A phenylalanine lay beside a pair of glutamates on one helix of the target, an HdeA/HdeB family protein from Asticcacaulis, offering an aromatic face to a three-helix minibinder of 64 residues. Every structure and binding outcome described here was computed, and none was measured in an assay.

Target sequence: MFGRLVMGMMLVAGAAQAQTAVPPAPVPQSSKQELEEFAKGCAAVYLMAADTAKGDDLSQAMVRGASTVDYYRQSTGLTAEQVNQAITDMRDRLTERLARNPQPSLKELRANCDAAFSRAGG

Starting binder: MKLSKSSKKQRKRNQRILKKFQEIVSKIAKNKGLKEKAKKELKAFKEGASSPAGKKSFLKFLNQ

The two are predicted to dock like this:
């Protein structure tokens, strides 16, 4: 073994770390609440995009919108009606904010949502 | 509450699209092959949304 065995033993005596009641939040990880808010926002974005989209773009918005809605439902435990109401409220909120401040545009907001799906492999 | 004709029409379209989202979710739950594809999409979304890229800007906009 190595001369760092003593130092490694003290640090690897992770019983002290395992005794911590609450680990610190993972730095690159989002909280459940942040993921739920993002999912609700993205579901509303895909709802709005599907209203005007055509062809393959419409198909993508529908599939990704449905997947995002399903995540939101599973994470929150809400009923279908409660989920639809929450997404409707978010759409109204986004509509008002875009009317006050058109940047970022709906297209840019959707790009943020699409990026989450594109990172699946990495 | 009085809604303009344009706003009422837009709300009806949005409700129709939301109904279709729920129908797609229901079809997925009934079909094991589609359920496995949906798991991949859900995993992809969760992994992508867990990183700060794009999400941070989006959430900031929502909290303005």
């Amino acid at each position: 073994m190595f001369g760092r065995l003593v130092m490694g033993m003290m640090l690897v005596a992770g019983a002290a770390q395992a005794q911590t009641a609450v680990p610190p939040a993972p730095v690159p990880q989002s909280s459940k609440q942040e993921l739920e808010e993002f999912a609700k926002g993205c579901a509303a974005v895909y709802l709005m995009a599907a209203d005007t989209a055509k062809g393959d773009d419409l198909s993508q918005a529908m599939v990704r919108g449905a997947s995002t809605v399903d995540y939101y439902r599973q994470s929150t435990g809400l009923t279908a009606e409660q989920v639809n109401q929450a997404i409707t409220d978010m759409r109204d909120r986004l509509t008002e904010r875009l009317a006050r401040n058109p940047q970022p545009s709906l297209k840019e907001l959707r790009a943020n949502c699409d990026a989450a799906f594109s990172r699946a492999g990495g | 509450m009085k809604l303009s004709k344009s706003s009422k029409k837009q709300r009806k379209r949005n409700q129709r699209i939301l109904k279709k989202f729920q129908e797609i979710v229901s079809k997925i739950a009934k079909n094991k092959g589609l359920k496995e594809k949906a798991k991949k999409e859900l995993k992809a979304f969760k992994e992508g949304a867990s990183s700060p890229a794009g999400k941070k800007s989006f959430l900031k906009f929502l909290n303005q």

That phenylalanine, the target's Phe38, met the binder's second and third helices, while the first helix ran across the target's Leu47 and Met62. Each design was made from the current lead, initially the starting binder. Throughout, mutated residues belong to the binder and the residues they touch to the target.

The first design put lysine in place of Arg13, alanine in place of Glu41 and serine in place of Ala53. The arginine had formed a salt bridge with Asp51, the glutamate had rested on Phe117, and the alanine had grazed Arg119. The resulting binder was predicted to grip about as firmly as the current lead, which was retained. Lysine kept the bridge and Ala41 still met Phe117, suggesting that either positive side chain could serve Asp51.

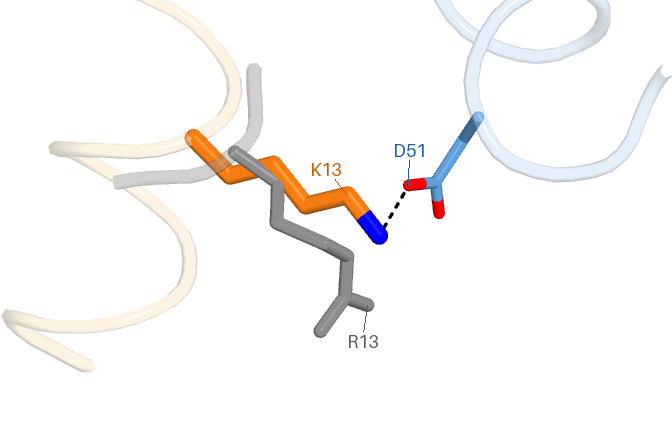
Lysine in place of Arg13 beside the target's Asp51, with the old side chain gray, the new one orange and target residues blue. Here and below, any dashes link polar atoms that lie close in one sampled model; the discussion ignores those that don't recur across predictions.

Tyrosine in place of Arg13 came with phenylalanine in place of Leu18, valine in place of Leu42 and methionine in place of Asn63. Leu18 had nestled against Leu47, Asn84 and Ile87, Leu42 had met Tyr71, and Asn63 had skimmed Arg93 and Arg97. Predicted binding was judged worse than the current lead's. No reliable pose emerged, so lost charge and crowding near Leu47 were only conjectures.

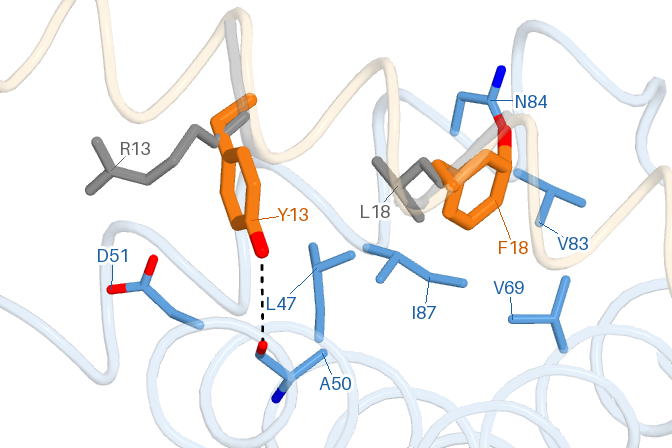
Phenylalanine in place of Leu18 and tyrosine in place of Arg13, with the target's Leu47, Asp51 and Ile87.

Next came leucine in place of Gln15, isoleucine in place of Ala44, histidine in place of Phe61 and glutamate in place of Gln64. Gln15 had hydrogen-bonded to Thr88 and Ala44 had brushed Phe117. Phe61 had lain among Leu94, Leu98, Pro104 and Leu109 and, like Gln64, made a backbone hydrogen bond to Arg97. This binder likely ranked alongside the current lead, which stayed. The Thr88 bond vanished and histidine held only Pro104 and Leu109, but Ile44 packed against Phe117 and Ala120, and Glu64 paired with Arg97. Gains and losses may have cancelled.

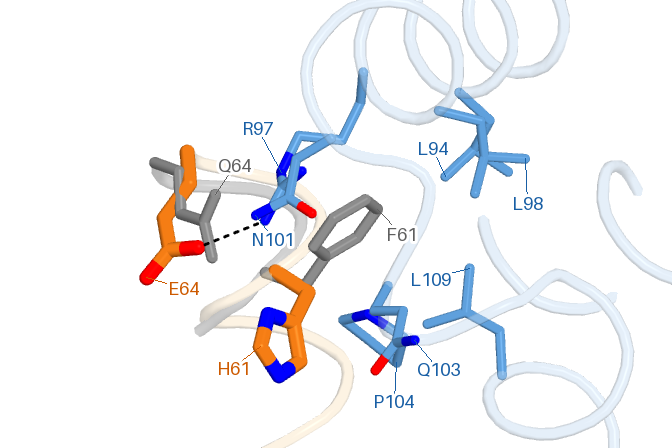
Histidine in place of Phe61 and glutamate in place of Gln64, near the target's Arg97, Pro104 and Leu109.

Isoleucine in place of Leu42, next to Tyr71, was paired with alanine in place of Lys55, which had bonded to Ser30, formed a salt bridge with Glu34 and leaned on Phe38. Carrying both, the binder formed a far stronger predicted interaction and became the current lead. Ile42 kept Tyr71 and Ala55 kept Phe38, while the binder's Lys56 took over the Glu34 bridge. A small side chain may have let the third helix settle beside Phe38, although neither mutation was tested alone.

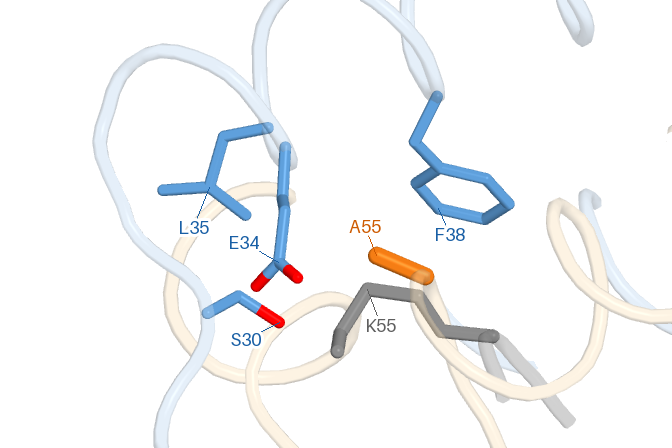
Alanine in place of Lys55, with the target's Ser30, Glu34 and Phe38.

Tyrosine in place of Ile42, still on Tyr71, accompanied serine in place of Ala53, whose backbone bonded to Asn112. Against the target, this form was predicted to perform worse than the current lead. Serine added a hydrogen bond to Arg119, but tyrosine left Tyr71 for Gln74, perhaps because the ring was too long for the original spot.

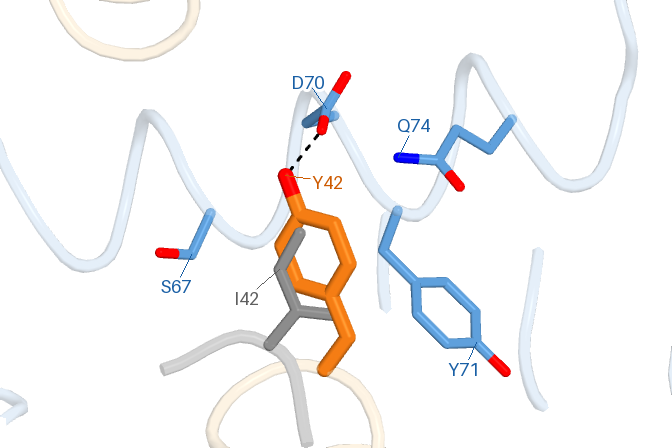
Tyrosine in place of Ile42, with the target's Tyr71 and Gln74.

Another design had lysine in place of Ser4, serine in place of Pro52, arginine in place of Ala55 and isoleucine in place of Leu59. The first two, both in loops, had only grazed Thr95 and Val27, whereas Ala55 had met Phe38 and Leu59 had spanned Glu34 and Glu37. Per the model, the combination probably lowered affinity. Arginine bridged to Glu34, but the binder's Lys56 lost its own bridge and Ile59 let go of Glu37. The added charge apparently just displaced an existing pairing.

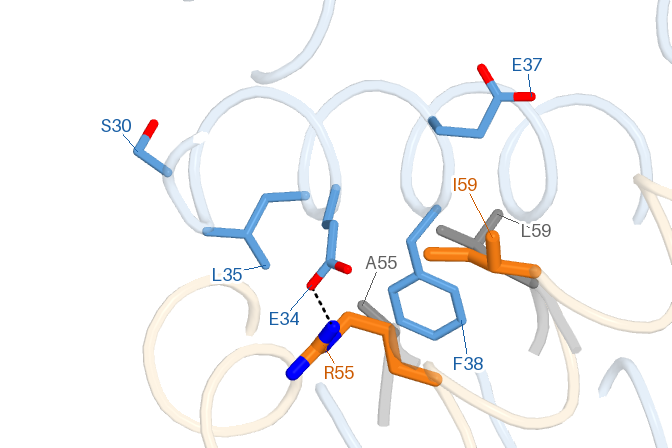
Arginine in place of Ala55 and isoleucine in place of Leu59, with the target's Glu34, Glu37 and Phe38.

Histidine in place of Leu18, in the Leu47 and Ile87 patch, was joined by phenylalanine in place of Leu62, which had touched Met90, Arg93 and Leu94. These yielded a binder predicted to grip far less firmly than the current lead. Histidine hydrogen-bonded to Asn84 but abandoned both aliphatic partners, and Phe62 lost Arg93. A polar bond seemed poor compensation for hydrophobic packing.

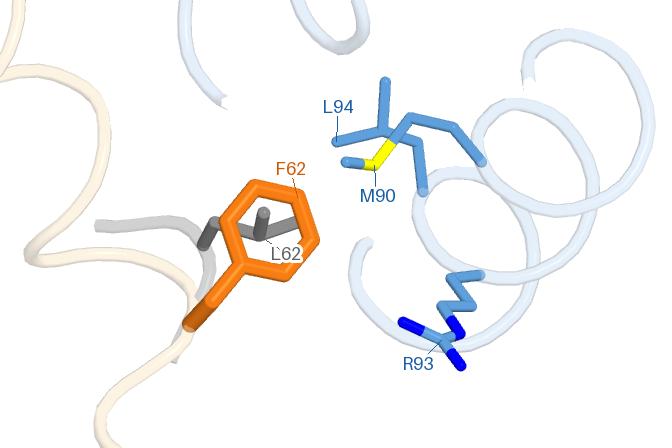
Phenylalanine in place of Leu62, with the target's Met90, Arg93 and Leu94.

Lysine in place of Met1, histidine in place of Ser4 and alanine in place of Glu41 altered residues with only glancing contacts. With them came tryptophan in place of Phe61, whose ring now rested on Pro104 and Leu109. Predicted binding was judged better, making this design the current lead. Tryptophan kept those partners and also packed against Leu94 and Arg97. Since the other new residues scarcely met the target, the broader ring was a plausible but unisolated cause.

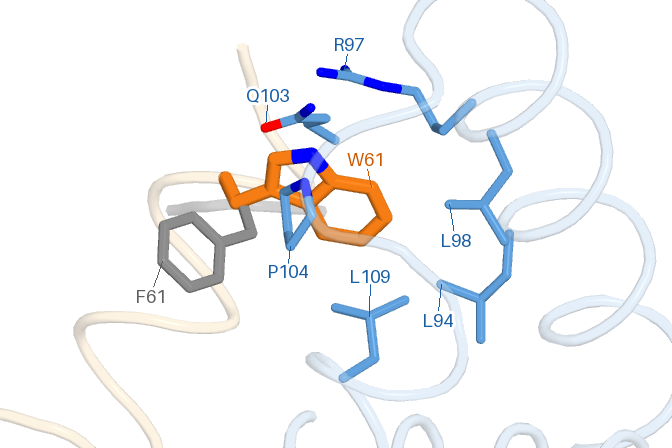
Tryptophan in place of Phe61, among the target's Leu94, Arg97, Pro104 and Leu109.

The next design put alanine in place of Ile17, isoleucine in place of Phe21 and leucine in place of Phe58. Ile17 had covered Leu47, Ala50 and Met62, Phe21 had filled a hollow lined by Tyr46, Leu47, Met62, Gly65, Ala66 and Val69, and Phe58 had met Phe38, Gly41 and Leu109. The binder likely ranked far below the current lead and could not be placed with confidence. Shrinking these side chains together presumably removed too much hydrophobic surface.

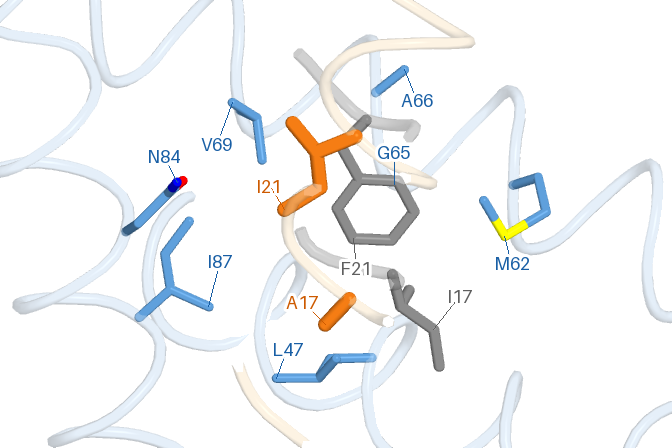
Isoleucine in place of Phe21 and alanine in place of Ile17, overlaid on the earlier pose near the target's Leu47, Met62 and Val69.

Methionine in place of the unengaged Lys1 was combined with isoleucine in place of both Ala55, on Phe38, and Leu59, on Glu34 and Glu37. Carrying these, the binder formed a far weaker predicted interaction than the current lead. Both isoleucines touched Phe38, and Glu37 was again released. Branching close to the backbone may have fitted badly here, but the shared Ile59 left the cost of enlarging position 55 uncertain.

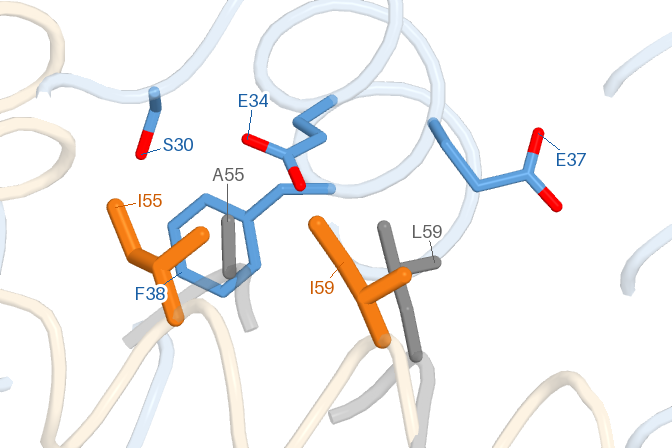
Isoleucine in place of both Leu59 and Ala55, with the target's Glu34, Glu37 and Phe38.

Glutamine in place of Lys1, which had no steady partner, went with isoleucine in place of Leu18, against Leu47, Asn84 and Ile87. This form was predicted to perform far worse than the current lead. Isoleucine retained all of leucine's partners and glutamine gained a hydrogen bond to Arg100. Although the binder's Leu62 lost a backbone bond to Arg97, the contacts did not explain so large a fall.

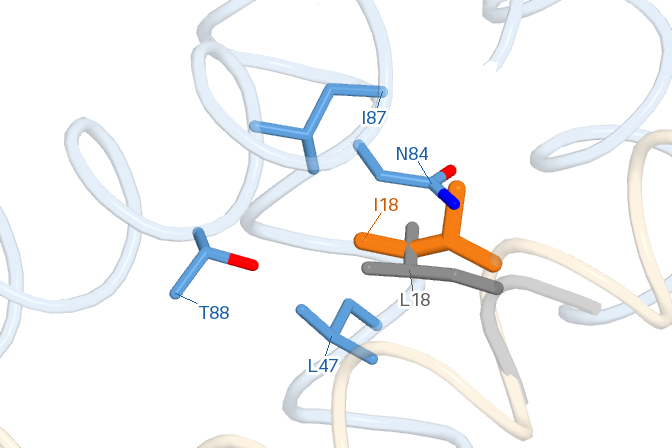
Isoleucine in place of Leu18, with the target's Leu47, Asn84 and Ile87.

Phenylalanine in place of Asn14, tyrosine in place of Phe21 and valine in place of Ser50 followed. Asn14 had touched Leu47 and hydrogen-bonded to Arg91, Phe21 had occupied its hollow, and Ser50 had skirted the loop around Gln29. Per the model, affinity probably fell sharply. Without a dependable pose, a lost hydrogen bond and a buried hydroxyl remained only possible causes.

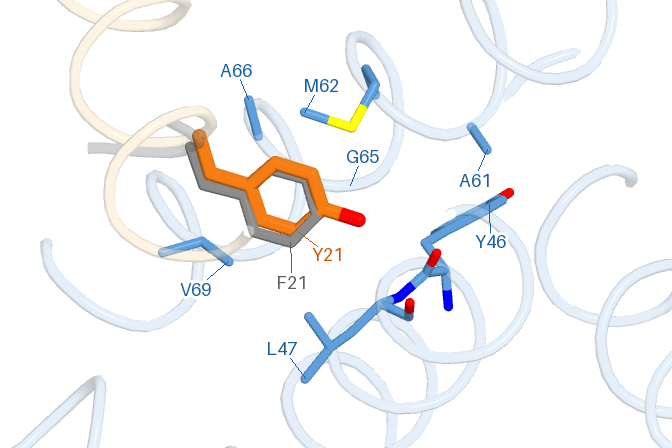
Tyrosine in place of Phe21, with the target's Tyr46, Leu47, Met62 and Val69.

Tyrosine in place of Phe21 returned with isoleucine in place of Leu18, both near Leu47, and tryptophan in place of Phe58, beside Phe38. The mutations yielded a binder expected to grip far less firmly than the current lead. Tyrosine bonded to the backbone of Leu47 but stopped packing against it and Tyr46, and Ile18 kept only Asn84. Tryptophan added Val45 and Leu94, yet apparently could not offset a loosened first helix.

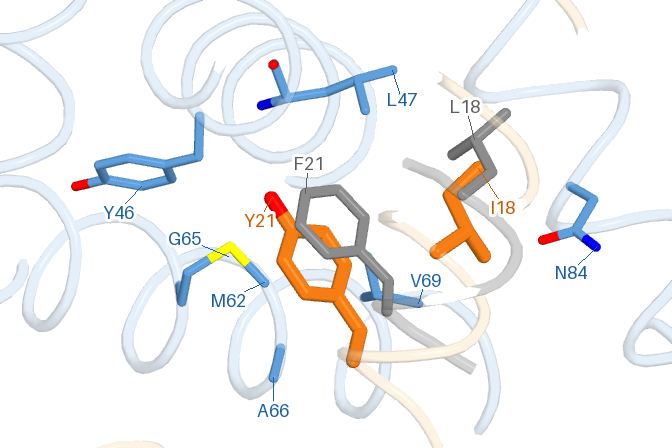
Tyrosine in place of Phe21 and isoleucine in place of Leu18, with the target's Tyr46, Leu47 and Asn84.

A further design had isoleucine in place of Ser57, alanine in place of Leu59 and asparagine in place of Gln64. The serine had been free, the leucine had lain along Glu34 and Glu37, and the glutamine had brushed Arg97 and Arg100. Predicted binding was judged far worse than the current lead's. Ile57 reached Phe38, Leu109 and Asn112, and Asn64 made a backbone bond to Arg100. However, Ala59 made no lasting contact and the binder's Ala55 left Phe38, suggesting a poorly seated third helix.

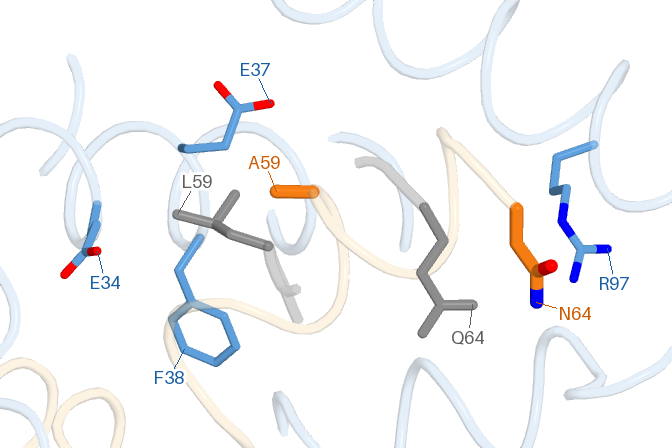
Alanine in place of Leu59 and asparagine in place of Gln64, with the target's Glu34, Glu37 and Arg97.

Methionine in place of Ile24, which sat on Met62 and Ala66, came with arginine in place of Glu47, marginally near Ala120, and proline in place of Leu59, along the two glutamates. The binder likely ranked far below the current lead. Methionine added Val63, but neither arginine nor proline held the target. Proline may have disturbed the helix as well as removing leucine's packing.

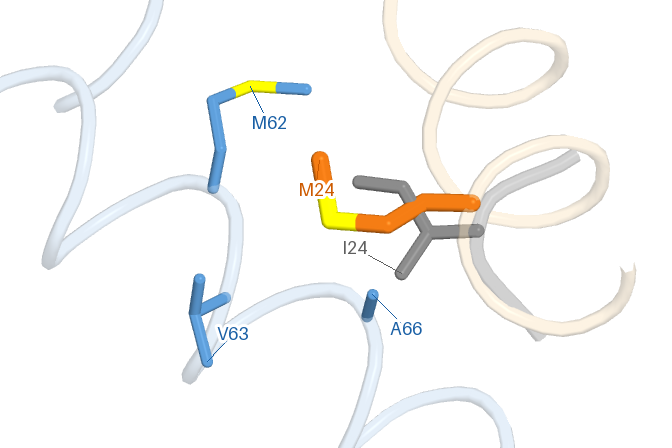
Methionine in place of Ile24, with the target's Met62, Val63 and Ala66.

Valine in place of Phe45 was accompanied by phenylalanine in place of Leu3, aspartate in place of Gly48 and glutamate in place of Ser51. Phe45 had sat amid Phe38, Ala39, Thr68, Tyr71, Ala116 and Phe117. Ser51 had touched Arg119, while Leu3 and Gly48 had hardly met the target. Carrying these, the binder formed a far weaker predicted interaction than the current lead. The pose shifted, valine retained only Ala116, and Glu51 left Arg119. Emptying the aromatic pocket probably contributed.

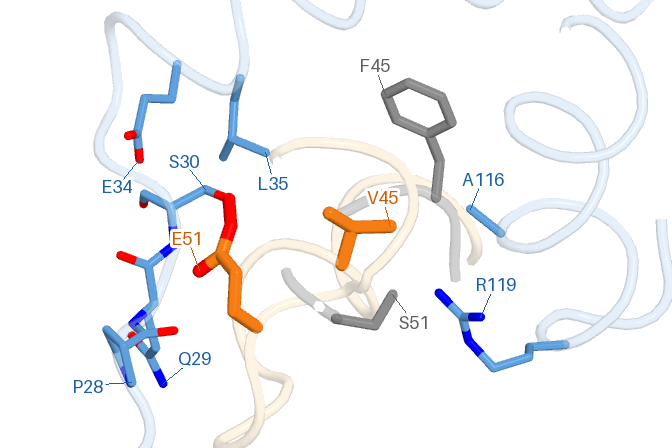
Valine in place of Phe45 and glutamate in place of Ser51, with the old binder overlaid on the new pose near the target's Ala116 and Arg119.

Phenylalanine in place of the unengaged His4 joined glutamate in place of Lys20, on Met62, and alanine in place of Val25, on Ala66 and Asp70. This form was predicted to perform better and became the current lead. Phe4 packed against Thr95, Glu20 kept Met62, and Ala25 kept only Asp70. The new loop contact may have helped, but other contacts were lost and no single mutation could be credited.

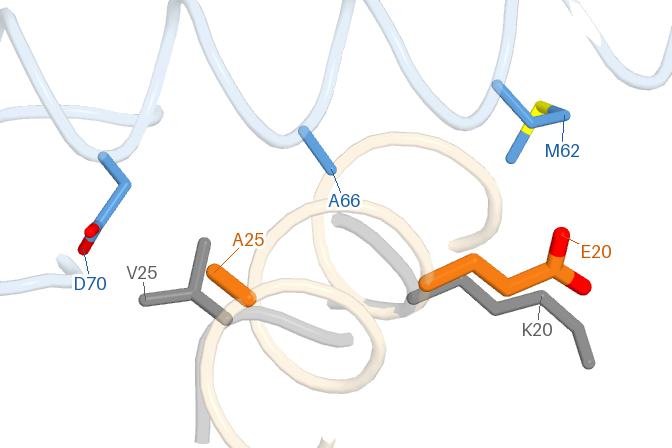
Alanine in place of Val25 and glutamate in place of Lys20, with the target's Met62, Ala66 and Asp70.

Valine in place of Glu20, isoleucine in place of Pro52 and glutamate in place of Phe58 were then combined. The old residues had touched, respectively, Met62, Val27 and the surface formed by Phe38, Gly41 and Leu94. Per the model, affinity probably dropped steeply. Valine kept Met62 and isoleucine moved to Ala115 and Ala116, while glutamate touched only Asn112. A charged side chain was presumably ill suited to the nonpolar site it vacated.

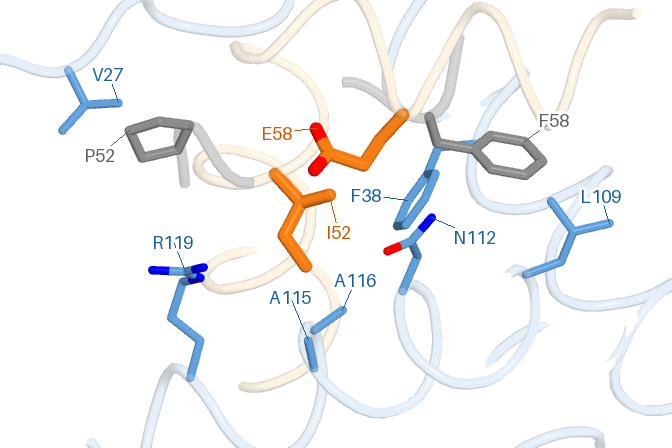
Glutamate in place of Phe58 and isoleucine in place of Pro52, with the target's Val27, Phe38, Asn112 and Ala116.

The best design overall was therefore the one that introduced Phe4, Glu20 and Ala25, having inherited Lys1, Ala41, Ile42, Ala55 and Trp61. It was predicted to bind far better than the starting binder, with a confidently modelled interface.

Final binder: KKLFKSSKKQRKRNQRILKEFQEIASKIAKNKGLKEKAKKAIKAFKEGASSPAGAKSFLKWLNQ

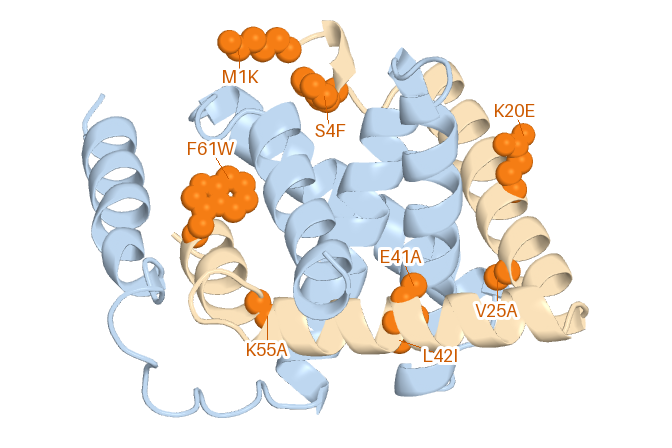
The whole final complex, with the target pale blue, the binder pale orange and side chains that differ from the start as orange spheres.

The predictions favored a binder anchored by aromatic rings: Phe21 in the hollow between the target's Leu47 and Val69, Phe45 and Phe58 around its Phe38, and Trp61 against its Leu94 and Pro104. Aliphatic residues supported them, with the binder's Ile17 and Leu18 on Leu47, Ile42 on Tyr71, Leu59 along Glu34 and Glu37, and Leu62 on Met90. Small Ala55 suited the surface of Phe38, leaving the binder's Lys56 to pair with Glu34, while its Asn14 and Gln22 bonded to Arg91 and Asn84.

Because mutations always came in groups, these preferences were inferences. The predictions argued against shrinking the aromatic anchors, adding polarity at binder positions 21 or 58, enlarging position 55, and replacing Leu18 or Leu59, even with isoleucine. New hydrogen bonds did not appear to repay lost hydrophobic packing.